# Designing a minibinder for NADPH-dependent 7-cyano-7-deazaguanine reductase

The target is bacterial NADPH-dependent 7-cyano-7-deazaguanine reductase.

Target sequence: MPSRPDKNLETFPNPTQERDYHIHMEIPEFTCLCPKTGQPDFATLILDYIPDKKCVELKSLKLYIWSFRDENAFHEAVTNRIVDDLATALQPRYLRLTAKFYVRGGIFTTVVAEHRHSGWTPLPSVDLFHFDSQPSTRG

Starting binder: HRHYTPEQQQYADLLLRNADFFAEFFYEDDDYDDYEELFEEFKESYMRLFRRFFGPDDDDPELREMLEEFERRLDRIRRNR

Backbone model:
């Protein structure tokens, strides 16, 4: 493990590649800087993914998230950057990041971004509605 | 005396909460040699974030006092491991 935060995302082999399974993580400590004011922005990140060959290593993920604390970033840009970085490192079947930002003045912004591997389709007998990024039959 | 707004207090509380999560994460790892160095760098980073939010402390005695209290709270979090 590196001793300092950086943008490196370490991975380990998915122990169960023959099954689609969902990994859900809540990361309450995300901090970056507002580009307009230089003030800190805080967010809770909710990461949901279905691994293909690789899973993200938790200590590396925590250090990666912490590495944004001094960076200026718009909410939309940083959320999509984190999705891109995770998608590159993990090459997951599916990944969604929900970023719930704290804002001044009573507006709470949530940015949801997702990545779906172009070759991934659910197995025919599997209903992924509970995990699917687009509700299809539940209302 | 200056009193900090509820928004300013909320941001200070969020920074301290994040420090708690950081300390708890590394406490569980049992890698004691790295914890102290990482926590000191973490503390320095959070002191910088605090100053960015509240402004520099060199012209405001109340801000200086708040920064000192914030630092003491971070040190207590480290010790409570």
């Amino acid at each position: 493990m590196p001793s300092r935060p950086d943008k490196n995302l370490e991975t380990f082999p998915n122990p169960t590649q023959e099954r689609d399974y969902h990994i859900h993580m809540e990361i309450p400590e995300f901090t970056c800087l507002c580009p307009k004011t230089g003030q800190p922005d805080f967010a809770t990140l909710i990461l949901d993914y279905i691994p293909d060959k690789k899973c993200v290593e938790l200590k590396s993920l925590k250090l990666y998230i912490w590495s944004f604390r001094d960076e200026n970033a718009f909410h939309e840009a940083v959320t999509n950057r984190i999705v891109d970085d995770l998608a590159t490192a993990l090459q997951p079947r599916y990944l969604r990041l929900t970023a719930k930002f704290y804002v001044r003045g009573g507006i709470f912004t949530t940015v949801v971004a997702e990545h779906r591997h172009s070759g991934w389709t659910p197995l025919p007998s599997v209903d992924l509605f509970h995990f699917d990024s687009q509700p299809s039959t539940r209302g | 005396h200056r009193h900090y707004t509820p928004e300013q207090q909320q941001y200070a509380d969020l920074l301290l909460r994040n420090a708690d999560f950081f300390a708890e994460f590394f406490y569980e790892d049992d890698d004691y040699d790295d914890y102290e160095e990482l926590f000191e760098e973490f503390k320095e980073s959070y002191m910088r974030l605090f100053r960015r939010f509240f402004g520099p402390d060199d012209d405001d005695p109340e801000l200086r006092e708040m920064l000192e209290e914030f630092e003491r709270r971070l040190d207590r979090i480290r010790r409570n491991r």

All structures and effects described here are a model's predictions, plausible but untested by experiment.

## Round 1: R17P

Problem: How would R17P, in the binder's first helix, alter the predicted interaction with the target?

Solution: It would weaken it greatly. R17 hydrogen bonds to the backbone of target P28, whereas the proline variant cannot be placed reliably on the target. Proline has no hydrogen to donate and disrupts helices, and either could be responsible. The starting design remains the reference.

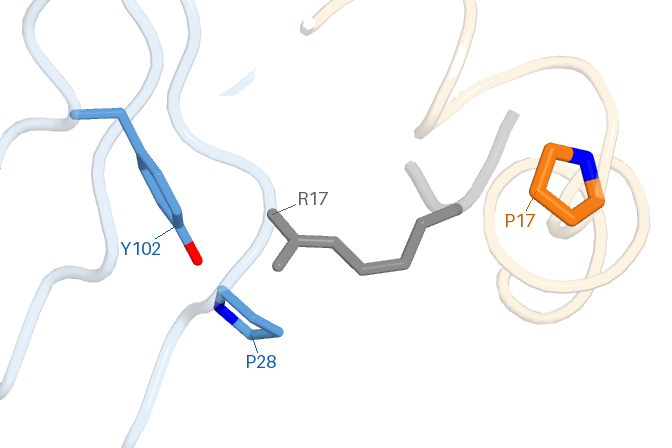
R17P near target P28 and Y102, with the variant overlaid on the earlier pose, the old side chain gray, the new one orange and target residues blue. Here and below, any dashes link polar atoms that lie close in one sampled model; the text follows the consensus of the predictions, so the two can differ.

## Round 2: F42M

Problem: Is predicted binding preserved with F42M, in the binder's second helix?

Solution: Preserved and greatly improved. Both side chains lie against target W66, but flexible methionine may let the helices settle more comfortably. Binder F26 now reaches target K59 and K62, and binder R52 meets target P40, which binder Y11 leaves. F42M is carried forward in the new reference.

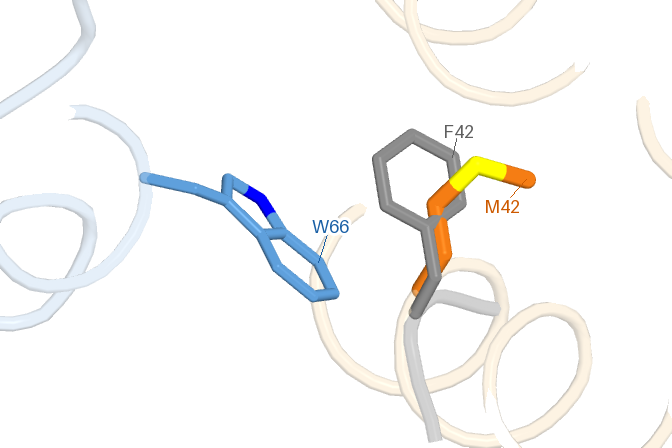
F42M beside target W66.

## Round 3: F21Y

Problem: Label F21Y, in the first helix, as a gain, loss or neutral for predicted binding.

Solution: Neutral. Either ring rests against target P28, so the added hydroxyl seems to be accommodated without contributing. Binder R52 loses touch with target P40 at no evident cost. The reference keeps F21.

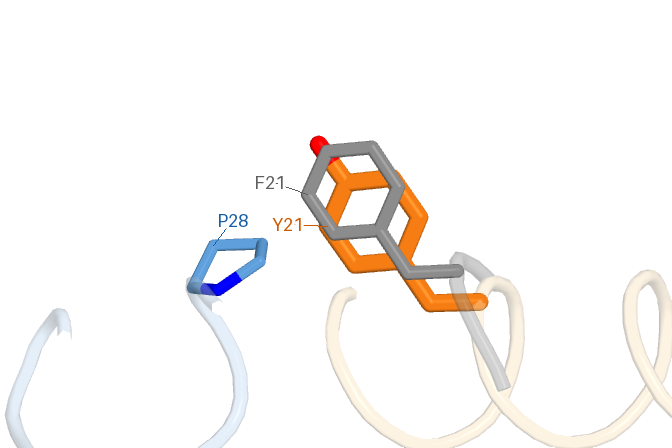
F21Y beside target P28.

## Round 4: L14I

Problem: True or false: with L14I, in the first helix, the binder is no longer expected to bind as well as the reference.

Solution: False; it is expected to bind about as well. Isoleucine matches leucine in size and hydrophobicity and touches the same aromatic residues, target F42 and Y102. Binder R52 and F53 slip off target P40 and F42, respectively, apparently harmlessly. L14 stays.

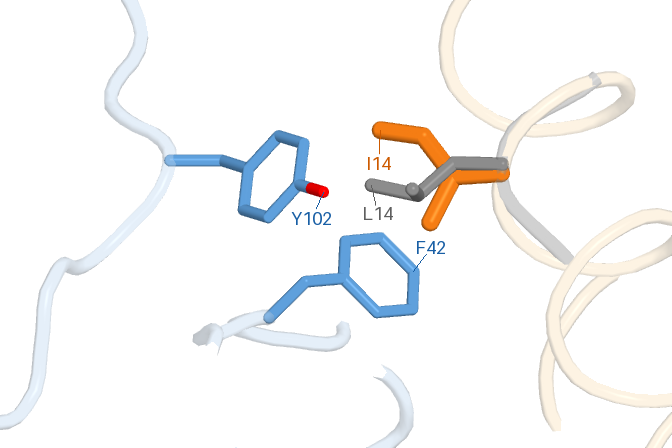
L14I with target F42 and Y102.

## Round 5: N18Q

Problem: True or false: N18Q, in the first helix, would boost predicted affinity.

Solution: False; predicted affinity falls sharply. Glutamine keeps asparagine's contact with target E29 and also reaches target F42. Farther along the helix, however, binder F25 loses target L58 and binder F26 loses target K59. The extra methylene may nudge the helix out of position. N18 stays.

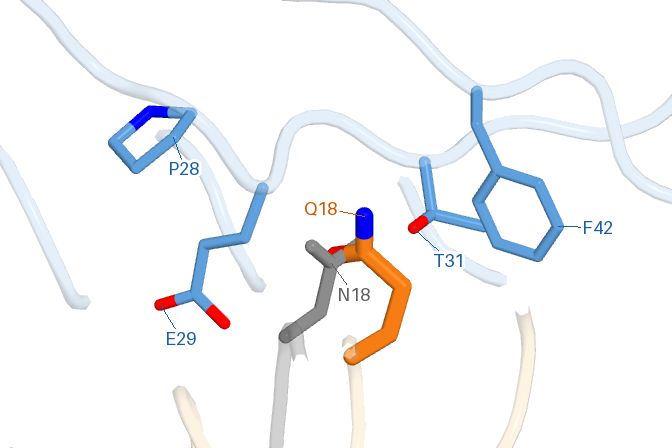
N18Q among target P28, E29, T31 and F42.

## Round 6: E7Q

Problem: Is the E7Q variant, altered early in the first helix, a weaker or stronger partner in the model?

Solution: Apparently neither. Glutamine still lies against target R104 but, being uncharged, gives up glutamate's salt bridge to it. The bridge from binder E41 to target R4 also disappears, so neither pairing seems essential. The reference is unchanged.

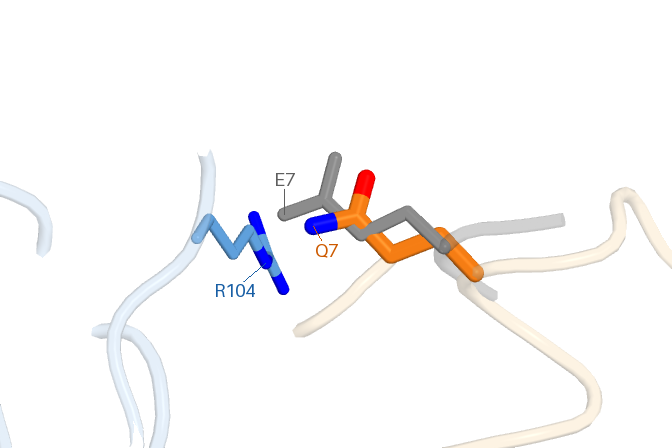
E7Q beside target R104.

## Round 7: M42W

Problem: How would M42W, in the second helix, affect modelled binding?

Solution: It would weaken it greatly. Tryptophan still meets target W66, but the binder's first helix loses the R17 hydrogen bond to target P28, along with contacts to target L58 and K59. With methionine beating both phenylalanine and tryptophan, this spot probably suits a slim, flexible side chain. M42 stays.

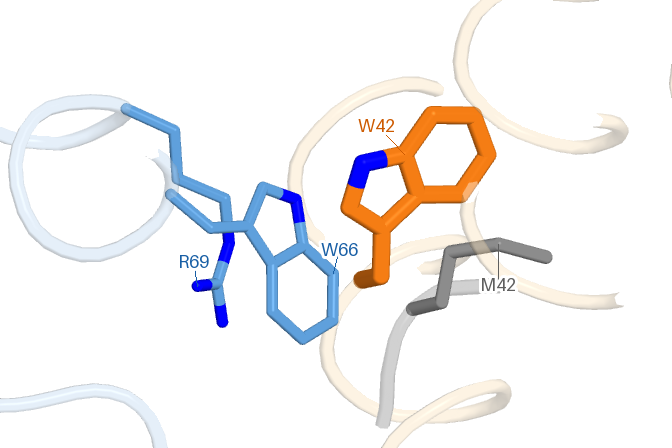
M42W with target W66 and R69.

## Round 8: R52I

Problem: Does R52I, late in the second helix, preserve predicted binding?

Solution: No, it is reduced. Arginine stretches across target L33 and P40 and hydrogen bonds to the backbone of target G38. Isoleucine keeps P40 and bonds through its own backbone to target Q39, but loses L33 and G38. Binder F53 also leaves target P40 and F42. Arginine's reach and polar tip probably matter, and it is retained.

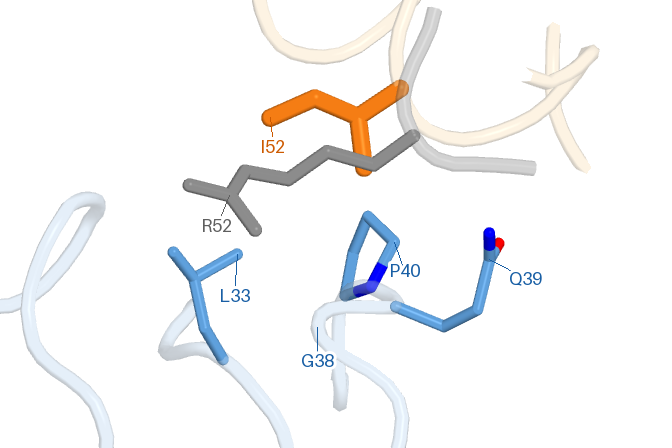
R52I among target L33, G38, Q39 and P40.

## Round 9: R17I

Problem: Is R17I, in the first helix, a predicted gain, a loss or neutral?

Solution: A large loss. As with proline, the model finds no dependable way to dock the variant. Isoleucine disturbs helices much less than proline, yet neither side chain can donate a hydrogen bond, which suggests that arginine's link to the target P28 backbone is an anchor. R17 stays.

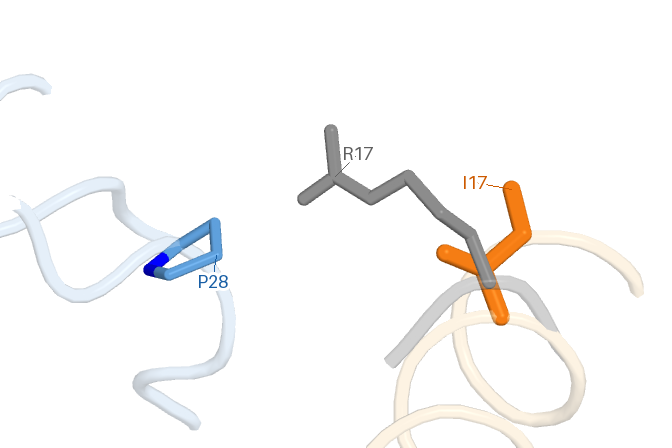
R17I near target P28.

## Round 10: F21W

Problem: True or false: with F21W, in the first helix, predicted binding falls short of the reference.

Solution: True, and by a wide margin. Tryptophan spreads beyond target P28 to I27, E29 and K62. Meanwhile, binder R17 trades its P28 hydrogen bond for a salt bridge with target E29, and binder F26 loses target K59 and K62. Since tyrosine is tolerated, the bulkier double ring probably displaces these neighbors. F21 stays.

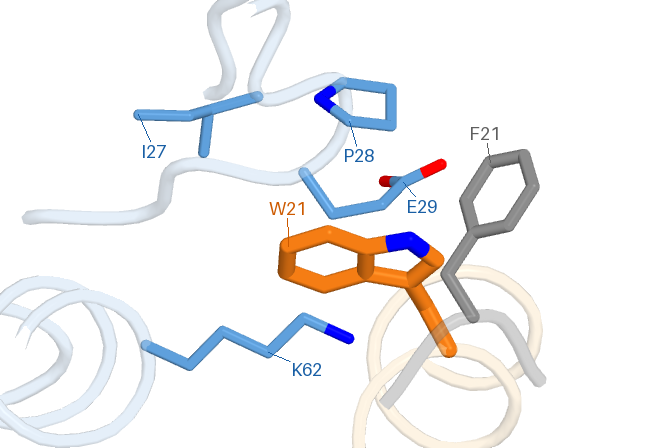
F21W among target I27, P28, E29 and K62.

## Round 11: L49Y

Problem: True or false: L49Y, in the second helix, would raise modelled affinity.

Solution: False; modelled affinity goes down. Tyrosine keeps leucine's contacts with target T31 and P40, adds target L33 and hydrogen bonds to the backbone of target R69. Its bulk may shift the first helix, though, as binder Y11, R17 and N18 lose their links to target F42, P28 and E29, respectively. L49 stays.

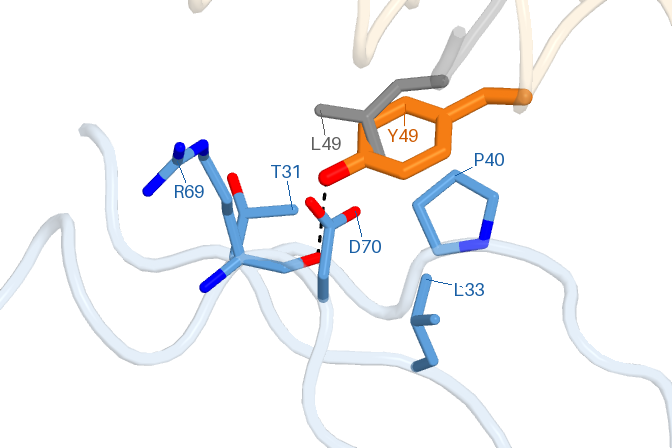
L49Y among target T31, L33, P40, R69 and D70.

## Round 12: E37D

Problem: Does E37D, early in the second helix, make a weaker or stronger predicted partner?

Solution: Neither, it appears. Both acidic side chains touch target P2, and binder E41 picks up target P5. The target's N-terminal loop seems to accept a shorter side chain of the same charge. The reference keeps E37.

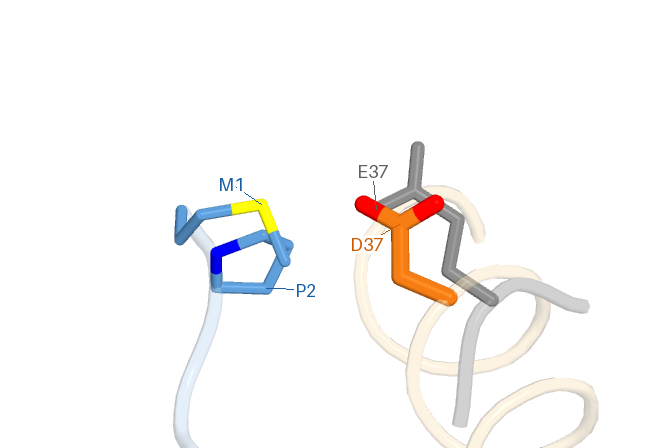
E37D near target M1 and P2.

## Round 13: Y46H

Problem: What would Y46H, in the second helix, do to the computed interaction?

Solution: It would weaken it substantially. Both residues only graze target W66, so their direct contacts do not explain the result. Binder R52 and F53 lose target P40 and F42, but that also happens with the neutral L14I. Tyrosine may instead support the binder's own fold better than the smaller, more polar histidine. Y46 stays.

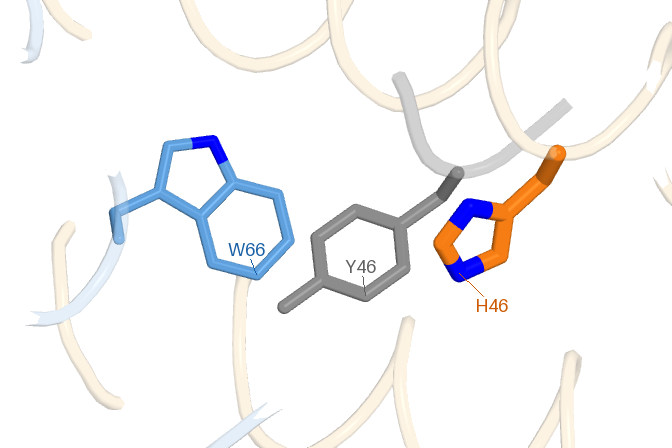
Y46H near target W66.

## Round 14: Y11E

Problem: Is modelled binding preserved with Y11E, in the first helix?

Solution: Yes, essentially preserved. Tyrosine lies against target F42 and R104 and hydrogen bonds to the latter. Glutamate replaces these contacts with a salt bridge to R104, so charge pairing seems to compensate for the missing ring. The reference keeps Y11.

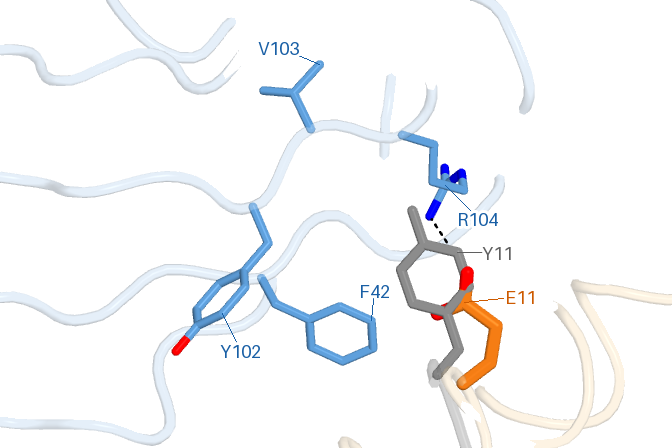
Y11E among target F42, Y102, V103 and R104.

## Round 15: L14F

Problem: Label the predicted effect of L14F, in the first helix, as gain, loss or neutral.

Solution: Loss, and a large one. Phenylalanine keeps target F42 but leaves target Y102 for P28 and E29. Binder R17 loses its hydrogen bond to target P28, and binder L15 loses target F42. Given that isoleucine is tolerated, the ring is probably too large for this niche. L14 stays.

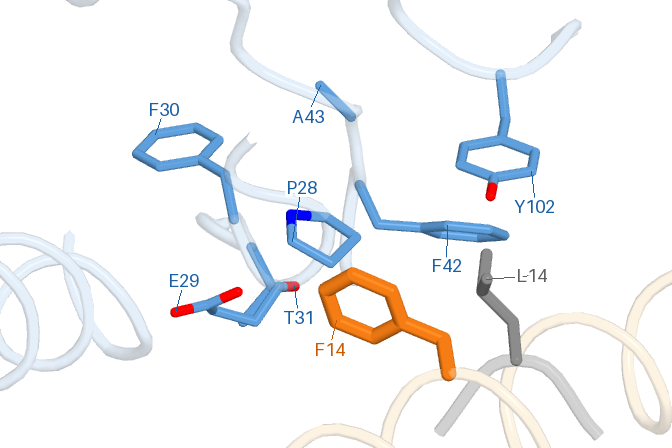
L14F with nearby target residues including P28, E29, F42 and Y102.

## Round 16: F26R

Problem: True or false: with F26R, late in the first helix, the binder is predicted to bind less well than the reference.

Solution: True, far less well. Phenylalanine nestles against target K59, K62 and L63, whereas arginine forms no lasting contact, and binder F25 loses target L58. The lysines' hydrocarbon stems offer a surface for a ring, while their positive tips probably repel arginine. F26 stays.

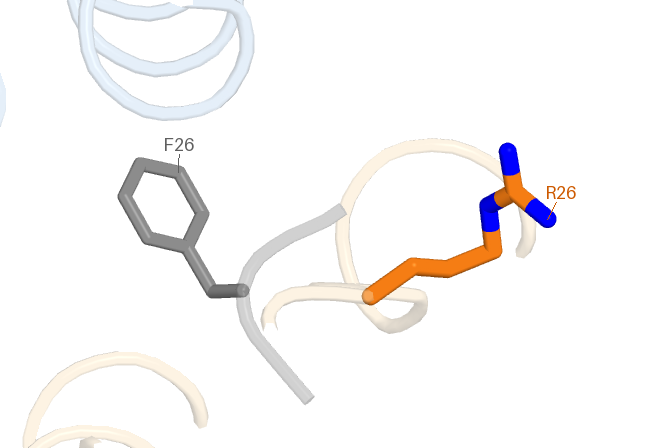
F26R, with the old binder overlaid on the new pose and no target residue close enough to draw.

## Round 17: F53I

Problem: True or false: F53I, late in the second helix, would increase predicted affinity.

Solution: True, predicted affinity rises. Phenylalanine touches target P40 and F42, while isoleucine keeps only P40. Binder L49 and R52 lose target P40, but binder Y11 gains a hydrogen bond to the backbone of target V103. The smaller side chain may give Y11 room to settle. F53I joins F42M in the new reference.

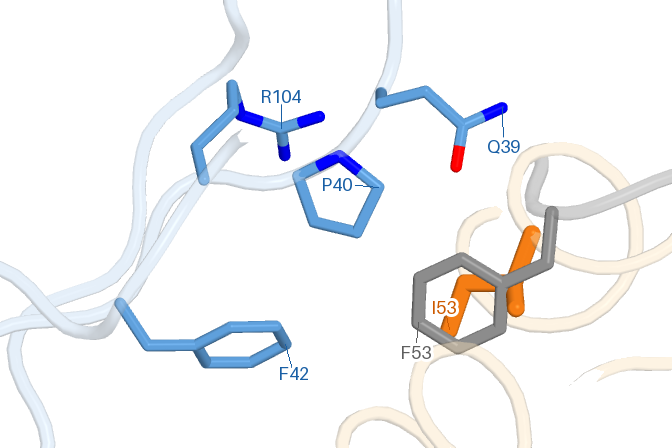
F53I among target Q39, P40, F42 and R104.

## Round 18: L15F

Problem: Is the L15F variant, altered in the first helix, expected to be a weaker or stronger partner?

Solution: Much weaker, it appears. Phenylalanine keeps leucine's contact with target F42 and adds target P40, but binder Y11 loses both target R104 and its hydrogen bond to target V103. The ring probably crowds this corner of the interface. L15 stays.

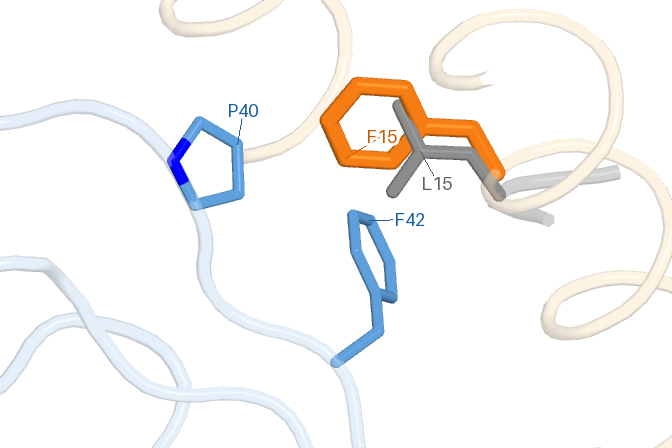
L15F with target P40 and F42.

## What this target wants from a binder

The best design carries F42M and F53I and is predicted to bind far better than the starting one.

Final binder: HRHYTPEQQQYADLLLRNADFFAEFFYEDDDYDDYEELFEEMKESYMRLFRRIFGPDDDDPELREMLEEFERRLDRIRRNR

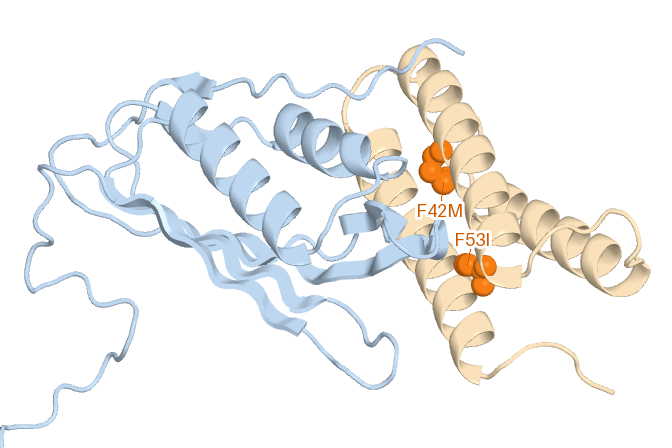
The final complex, with the target pale blue, the binder pale orange and the side chains changed from the start as orange spheres.

Along the binder's first helix, the predictions favor medium-sized aliphatic residues at 14 and 15 against target F42, arginine at 17 for the target P28 backbone, and a short asparagine at 18 beside target E29. Position 21 suits phenylalanine or tyrosine against target P28. Binder F25 and F26 cover target L58, K59, K62 and L63, and a positive charge at 26 is disfavored.

On the second helix, the predictions favor methionine at 42 against target W66, tyrosine at 46, leucine at 49, arginine at 52 reaching target L33 and G38, and isoleucine at 53 against target P40. Binder positions 7, 11 and 37 are more forgiving, each accepting the polar or acidic substitute tried.

The main thing to avoid is excess bulk. Larger side chains at binder positions 14, 15, 18 and 49, and tryptophan at 21 or 42, all lower predicted binding, often adding local contacts while disturbing others. The model favors side chains that fit while leaving their neighbors' interactions intact.